The target is a tetrapyrrole biosynthesis uroporphyrinogen III synthase domain-containing protein from Pseudomonadota.

Target sequence: MVLPPAVIIHGARDAKAALAPGLPVTLISAPGAALYAGCLWWASLLSAVGFTGPAFLDCGDAPGRALEALRLGLTGLILTSPPDLHGAVARVADKNVVILRTAPTALDMADPVALRALSGWLGG

Starting minibinder sequence: SKEERREKIYSIIMEKLLKLDIEDMFEEIEKLIKKIKKSKGKVTLKSKKGEKITLSKEDKKDLLNFLERFREKNKRSYEKYYKR

Computed backbone of the complex, before any changes:
Amino acid sequence: MVLPPAVIIHGARDAKAALAPGLPVTLISAPGAALYAGCLWWASLLSAVGFTGPAFLDCGDAPGRALEALRLGLTGLILTSPPDLHGAVARVADKNVVILRTAPTALDMADPVALRALSGWLGG
Amino acid sequence: SKEERREKIYSIIMEKLLKLDIEDMFEEIEKLIKKIKKSKGKVTLKSKKGEKITLSKEDKKDLLNFLERFREKNKRSYEKYYKR
Repeated sequence: MVLPPAVIIHGARDAKAALAPGLPVTLISAPGAALYAGCLWWASLLSAVGFTGPAFLDCGDAPGRALEALRLGLTGLILTSPPDLHGAVARVADKNVVILRTAPTALDMADPVALRALSGWLGG
Repeated sequence: SKEERREKIYSIIMEKLLKLDIEDMFEEIEKLIKKIKKSKGKVTLKSKKGEKITLSKEDKKDLLNFLERFREKNKRSYEKYYKR
């Protein structure tokens, strides 16, 4: 599976900035955001900006947060748990769910140079 | 195979946990760990589809290890990010 270039976003402002070029993009949360920001926060953010492309909530190595995310209907997760814990979560996920073992390389919108780099990163 | 049996057992547990909010999930994990540690007889799990699997002594050992590791990962992450 080939994903558009990934961008780390930290809120609606970042998401809108990442979407402004109108180019294909993968949105990912910061590491561990499922724990400190919450699974519902991520779902609400994506809905608020109207993004329906590939998006992944980072659950760190916490399989319980990944299960919470699945219960809430999220279809893209990053879970860095050991293989047996990861596999157990993935096995109960719906077929349309993608659970990555590691975060893809991404441009972080918190980076001071991110806006300048964004078009080149997305155009690729 | 032994791997397929473990994954079947774990899936039954994960299906139960998937339906619970986070606090109830942690409580269920603790209850399961205590039940397995104190069990001297048969422990039978029932899947959502009604399939039953009776845990051997080895199955109990494997499941206990799995649950304790599951608990540890969630507990440390929960405390790390929620306790500020």

All structures and binding effects described here are model predictions, and experiments might show something different.

## Step 1: M14F

Met14, in the binder's first helix, rests against Ala88 and Val92 of the target. Its replacement by phenylalanine is predicted to be strongly deleterious, and the starting design is kept. The variant cannot be placed reliably on the target. A rigid ring may be harder to accommodate than flexible methionine, at least in this sequence context.

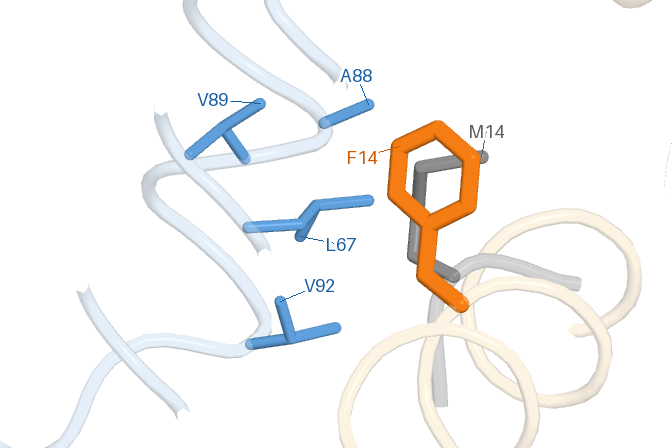
M14F beside target Leu67, Ala88, Val89 and Val92, with the old side chain in gray, the new one in orange and target residues in blue. Throughout, dashed lines are the polar contacts of just the one model drawn; the description keeps to bonds found in a majority of the models.

## Step 2: L20I

Binder Leu20 lies in the loop after the first helix, where its backbone hydrogen-bonds to target Arg71. With isoleucine here, the predicted effect is strongly negative, and the replacement is dropped. No dependable binding mode emerges. A backbone bond does not explain such sensitivity to the side chain, although branching close to the main chain might disturb the loop.

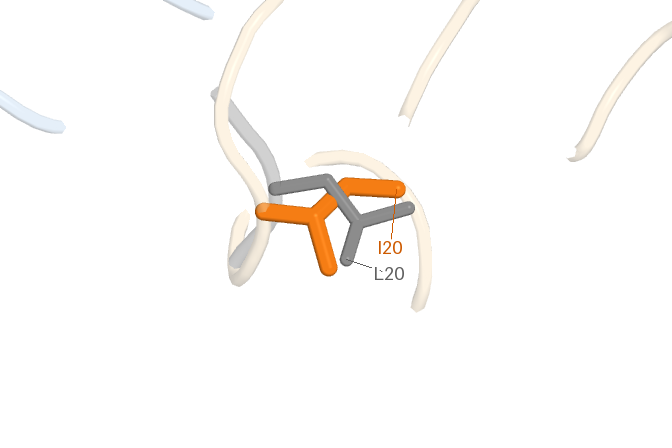
L20I, with no target residue near enough to be drawn.

## Step 3: F66Y

This replacement adds a hydroxyl to Phe66, which extends from the binder's third helix onto target Leu85 and Ala88. It is predicted to be highly deleterious, so phenylalanine stays. The arrangement of the complex becomes uncertain, possibly because the hydroxyl must give up water to sit against nonpolar side chains.

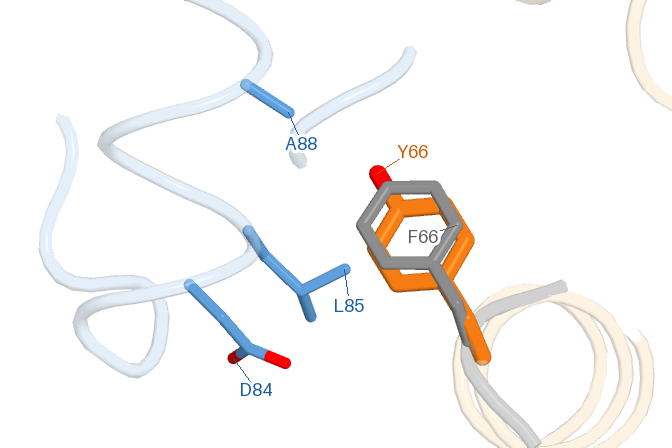
F66Y laid onto the earlier design's pose, with target Asp84, Leu85 and Ala88.

## Step 4: F70I and Y81S

Both replacements fall in the binder's third helix, where Phe70 covers target Pro63, Gly64, Leu67 and Leu85, and Tyr81 meets target Leu35. Their joint predicted effect is negative, and neither is retained.

Of the ring's former partners, Ile70 reaches only Pro63, while Ser81 hydrogen-bonds to target Arg65. Elsewhere, binder Met14, Arg69 and Lys73 gain packing on target Leu67, Leu85 and Ala62, respectively, but Lys73 leaves target Pro82 and binder Ser77 loses its hydrogen bond to target Asp61. The gains probably fail to repay the lost aromatic packing, though the two replacements cannot be judged separately.

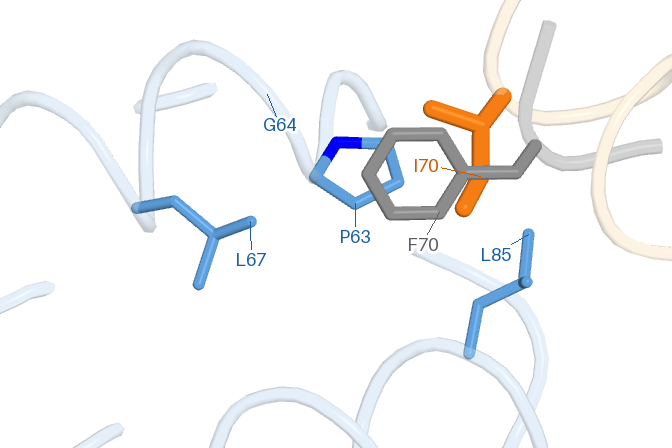
F70I with target Pro63, Gly64, Leu67 and Leu85.

## Step 5: M14F and N74D

The replacement of binder Met14, which contacts target Ala88 and Val92, returns alongside a change in the third helix. There, Asn74 touches target Pro63 and hydrogen-bonds to the backbone of Gly64. The pair is predicted to be neutral, leaving the starting sequence as the best design so far.

Phe14 lies against target Leu67, Ala88, Val89 and Val92. Asp74 contacts target Ala62, Pro63 and Gly64 and hydrogen-bonds to the backbones of Gly64 and Arg65. Since M14F alone is strongly disfavored, aspartate appears to compensate for it, perhaps by anchoring the third helix more firmly.

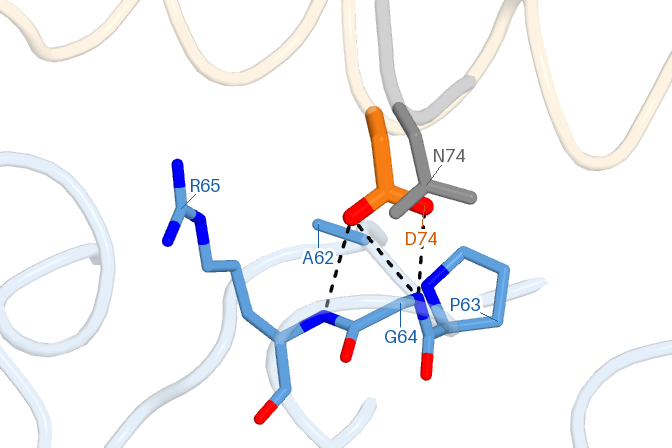
N74D with target Ala62, Pro63, Gly64 and Arg65.

## Step 6: D21T and K73I

Binder Asp21 is a loop residue that only grazes target Arg71, whereas Lys73, in the third helix, forms a salt bridge with target Asp61 and leans on Pro82. Replacing both is predicted to be strongly beneficial, and the variant becomes the best design so far.

Thr21 remains marginal to the interface. Ile73 fits against target Asp61, Pro63, Pro82 and Leu85, and binder Glu15 now reaches target Val92. Nonpolar packing may be worth more here than a salt bridge, which water weakens at a protein surface. Threonine could also influence the loop, however, so the credit belongs to the pair.

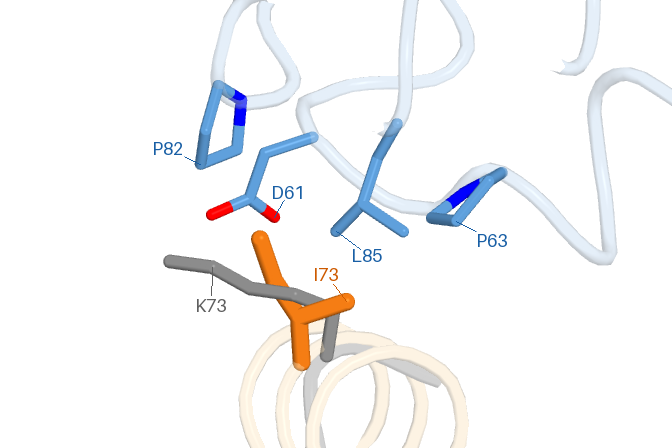
K73I with target Asp61, Pro63, Pro82 and Leu85.

## Step 7: S77I

One helical turn further along the binder, Ser77 hydrogen-bonds to target Asp61 and sits against Ala62. Isoleucine has a large negative predicted effect and is not adopted. The variant has no well-defined position on the target. Losing the hydroxyl and adding bulk at a close approach are both plausible causes.

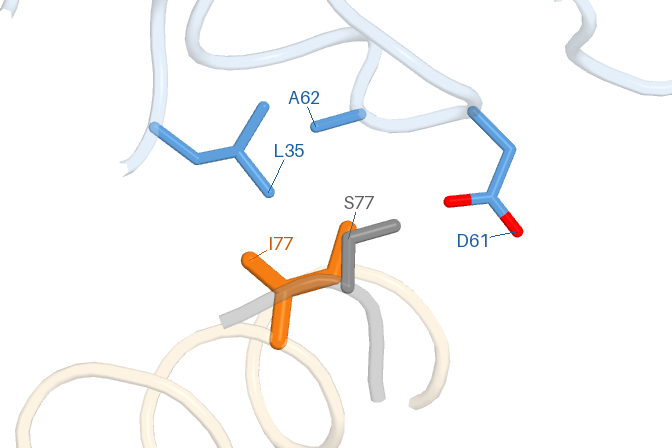
S77I with target Leu35, Asp61 and Ala62.

## Step 8: Y10K

Tyr10, in the binder's first helix, makes only glancing contact with target Arg91. Lysine in its place is predicted to be strongly deleterious, and tyrosine is kept. Lys10 just brushes target Asp84, binder Met14 gains target Val89, and binder Tyr82 loses target Tyr36. These small shifts do not account for so large an effect.

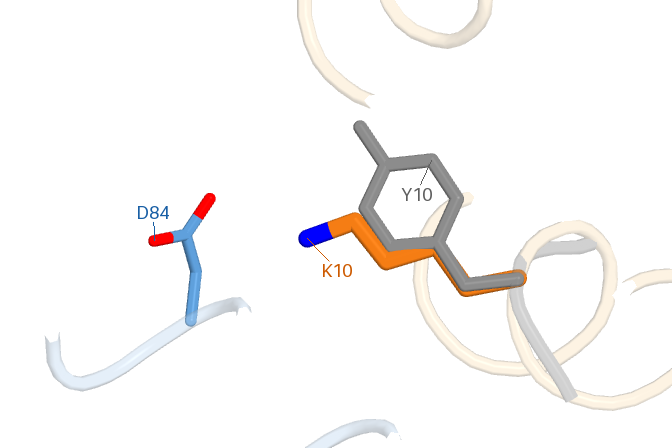
Y10K with target Asp84.

## Step 9: M14N and L20E

Polar side chains replace binder Met14, which lies on target Ala88 and Val92, and binder Leu20, whose backbone bonds to target Arg71. The predicted effect is strongly negative, and both replacements are discarded. No trustworthy model of the complex results. Asparagine probably suits the nonpolar patch poorly, and glutamate may unsettle the loop, but their shares are unknown.

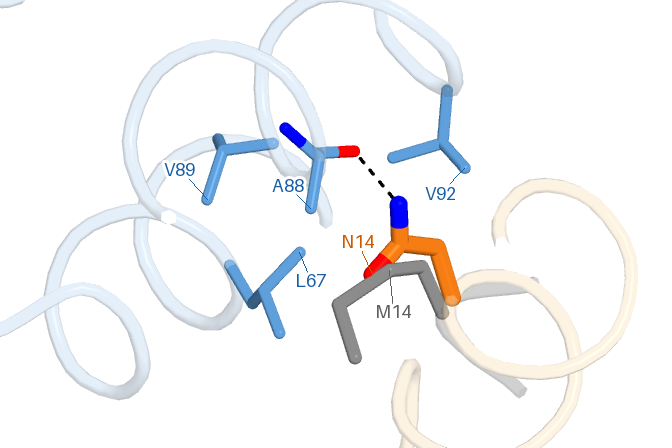
M14N with target Leu67, Ala88, Val89 and Val92.

## Step 10: L20W

Binder Leu20, linked through its backbone to target Arg71, now becomes tryptophan. This is predicted to be deleterious and is not carried forward. The hydrogen bond survives, but binder Glu15 and Leu17 lose contact with target Val92 and Leu67, respectively. The loop side chain may therefore help set how the first helix meets the target.

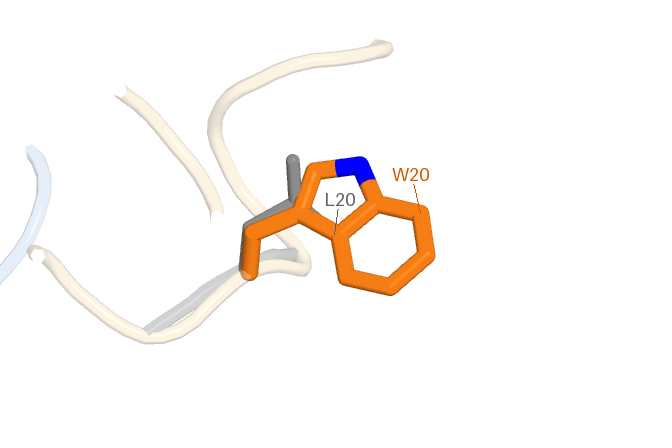
L20W, with no target residue within drawing distance.

## Step 11: E15T

In the binder's first helix, Glu15 lies against target Val92. Threonine has a negative predicted effect, so glutamate remains. The shorter side chain hardly reaches Val92, suggesting that the methylene groups of glutamate supply useful packing despite its charged tip. Threonine is also generally less favorable in a helix.

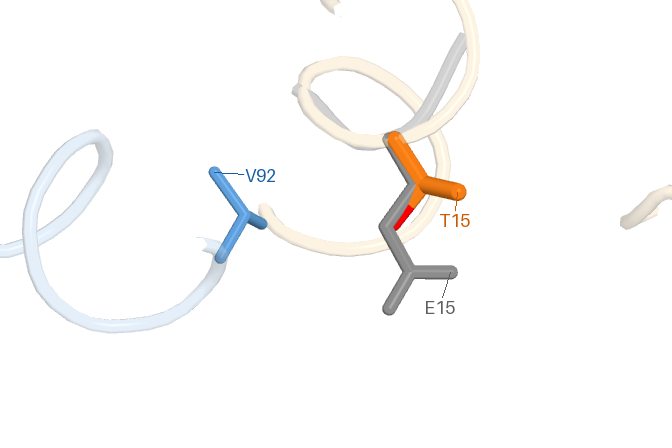
E15T with target Val92.

## Step 12: F70L and N74W

These positions lie a turn apart in the binder's third helix. Phe70 spans target Pro63, Gly64, Leu67 and Leu85, while Asn74 touches target Ala62 and Pro63 and bonds to the Gly64 backbone. The combination is predicted to be highly deleterious and is set aside. Its binding geometry is unresolved. Leucine may underfill the space left by the ring, and tryptophan may crowd a site suited to a small hydrogen-bond acceptor.

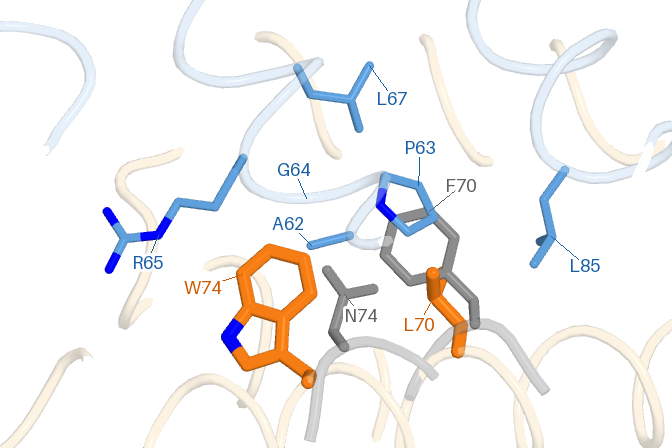
F70L and N74W with target Ala62, Pro63, Gly64, Arg65, Leu67 and Leu85.

## Step 13: F66V

Valine replaces binder Phe66 at its contact with target Leu85 and Ala88. The predicted effect is large and negative, and the best design so far is unchanged. No reliable complex is obtained, perhaps because valine is too short to cover this patch. Taken with F66Y, the result suggests that the position needs both reach and a nonpolar tip.

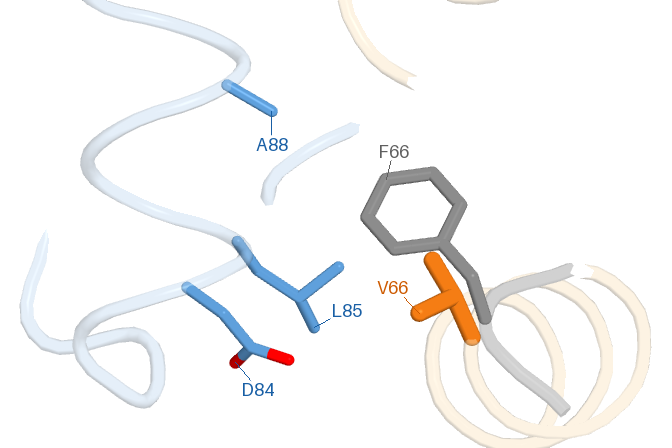
F66V with target Asp84, Leu85 and Ala88.

## Step 14: F70V

Binder Phe70, which rests on target Pro63, Gly64, Leu67 and Leu85, is now changed on its own. Valine is predicted to be strongly deleterious and is rejected. The binder's placement becomes uncertain. This isolates what the earlier paired replacements only suggest: a smaller aliphatic side chain seems unable to stand in for the broad ring.

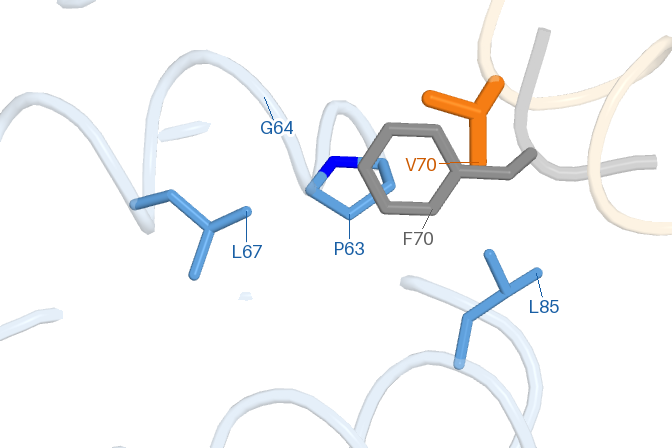
F70V with target Pro63, Gly64, Leu67 and Leu85.

## Step 15: L18S and L20M

Leu18, in the binder's first helix, nestles among target Leu67, Leu70 and Arg71, and the backbone of binder Leu20 bonds to the same arginine. Together the replacements have a strongly negative predicted effect, and both leucines stay.

Met20 preserves the backbone bond, but Ser18 only skims target Leu67 and Arg71, and binder Leu17 also loses Leu67. Reduced hydrophobic coverage of this target helix is a likely cause, although the sensitive position 20 may contribute.

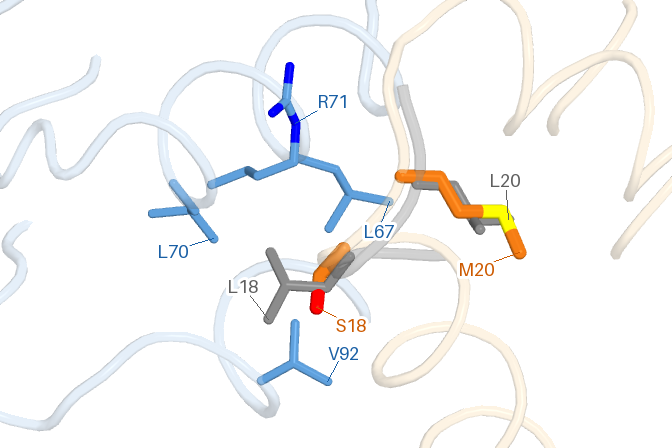
L18S and L20M with target Leu67, Leu70, Arg71 and Val92.

## Step 16: N74D

Aspartate alone now replaces binder Asn74, which contacts target Ala62 and Pro63 and hydrogen-bonds to the Gly64 backbone. The replacement is predicted to be beneficial and joins D21T and K73I in the best design so far.

Asp74 keeps the backbone bond, lies against target Ala62 and Gly64, and adds a salt bridge to Arg65. Binder Ile22 gains target Glu68, and binder Ser77 and Tyr78 gain target Leu35, while Ile73 gives up target Pro63 and Leu85. A carboxylate probably suits this site because the start of a target helix offers free backbone NH groups beside a positive side chain. Aspartate supplies that charge with almost no change in size, consistent with its apparent compensation in step 5.

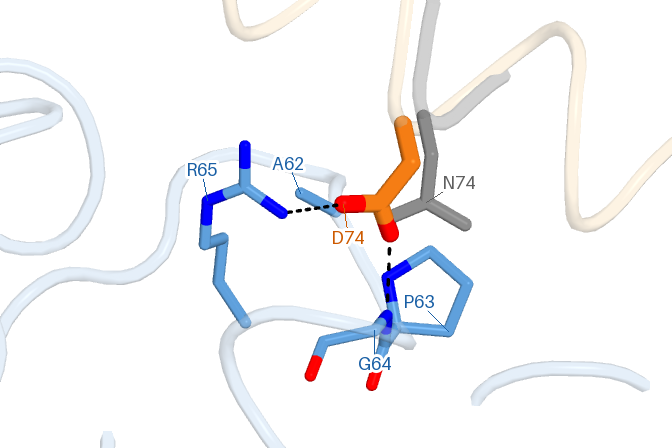
N74D with target Ala62, Pro63, Gly64 and Arg65.

## Step 17: M25G and I73V

Met25, in the binder's second helix, contacts target Gly64 and Leu67, while binder Ile73 meets target Asp61 and Pro82. Shrinking both is predicted to be strongly deleterious, and neither change is kept.

Gly25 makes no consistent contact, and Val73 touches target Asp61 and Leu85. Binder Ile22, Asp74 and Tyr82 lose their packing on target Glu68, Gly64 and Tyr36, respectively. Glycine plausibly leaves a gap and loosens the helix, but its effect cannot be separated from that of valine.

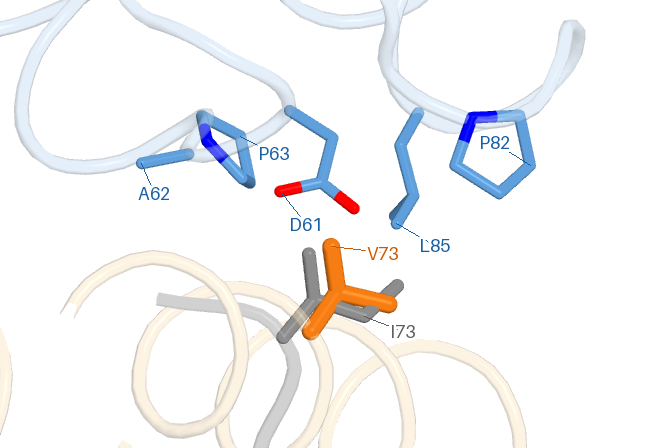
I73V with target Asp61, Ala62, Pro63, Pro82 and Leu85.

## Step 18: M25Y

Tyrosine takes the place of binder Met25 over target Gly64 and Leu67. The predicted effect is strongly negative, so methionine is retained. Tyr25 touches Gly64 but not Leu67. Although binder Tyr81 gains target Tyr36, binder Phe70 and Asp74 lose their packing on Gly64, and Glu15 leaves target Val92. The rigid ring may displace its neighbors where methionine can bend to fit.

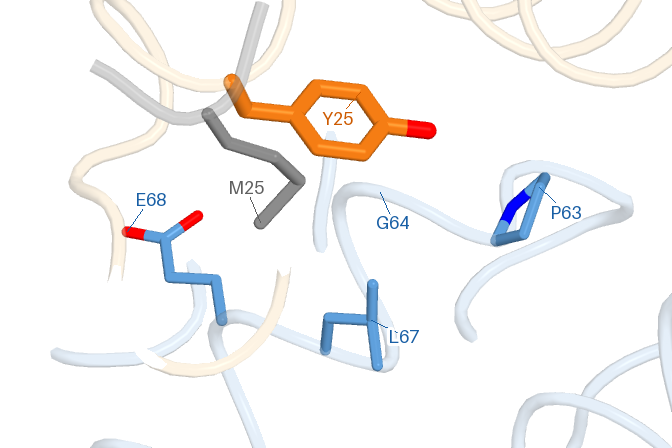
M25Y with target Pro63, Gly64, Leu67 and Glu68.

## The resulting design and the target's preferences

The best design overall carries D21T, K73I and N74D, which together are predicted to be strongly beneficial relative to the start.

Final sequence: SKEERREKIYSIIMEKLLKLTIEDMFEEIEKLIKKIKKSKGKVTLKSKKGEKITLSKEDKKDLLNFLERFREIDKRSYEKYYKR

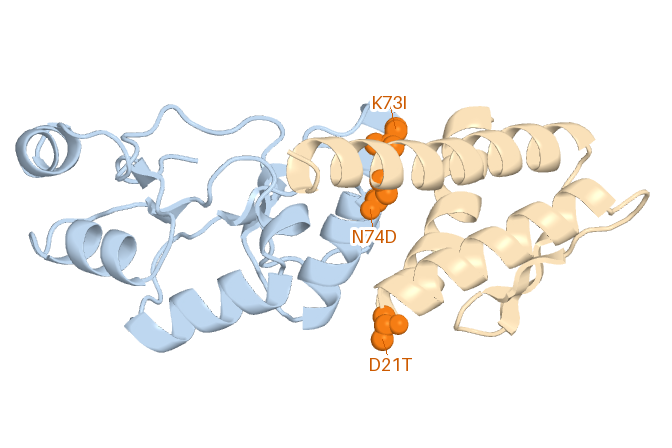
The whole final complex, with the target in pale blue, the binder in pale orange and the side chains from D21T, K73I and N74D as orange spheres.

The predictions favor a binder that covers the target's Pro63, Gly64, Leu67, Leu70, Leu85, Ala88 and Val92 with closely fitted nonpolar side chains. On the binder, this means phenylalanine at 66 and 70, flexible methionine at 14 and 25, and probably leucine at 18. Phenylalanine at 14 is tolerated only in the variant that also carries Asp74. Binder Tyr10, Glu15 and Leu20 are preferred to the alternatives tried, despite their modest direct contacts.

Around this core, the models favor short polar side chains near target Asp61 to Arg65: binder Asp74 for the Gly64 backbone and Arg65, and binder Ser77 for Asp61. Isoleucine at 73, paired with threonine at 21, is preferred even at the cost of a salt bridge. Salt bridges from binder Glu7 to target Arg91 and from binder Arg69 to target Asp84 persist but are untested, and the binder's C-terminal tyrosines cover the region around target Leu35 and Tyr36.

The predictions argue against shrinking either phenylalanine, adding a hydroxyl at 66, or placing a bulky nonpolar residue at 77 or tyrosine at 25. They also discourage replacing Leu20, even with its close relative isoleucine.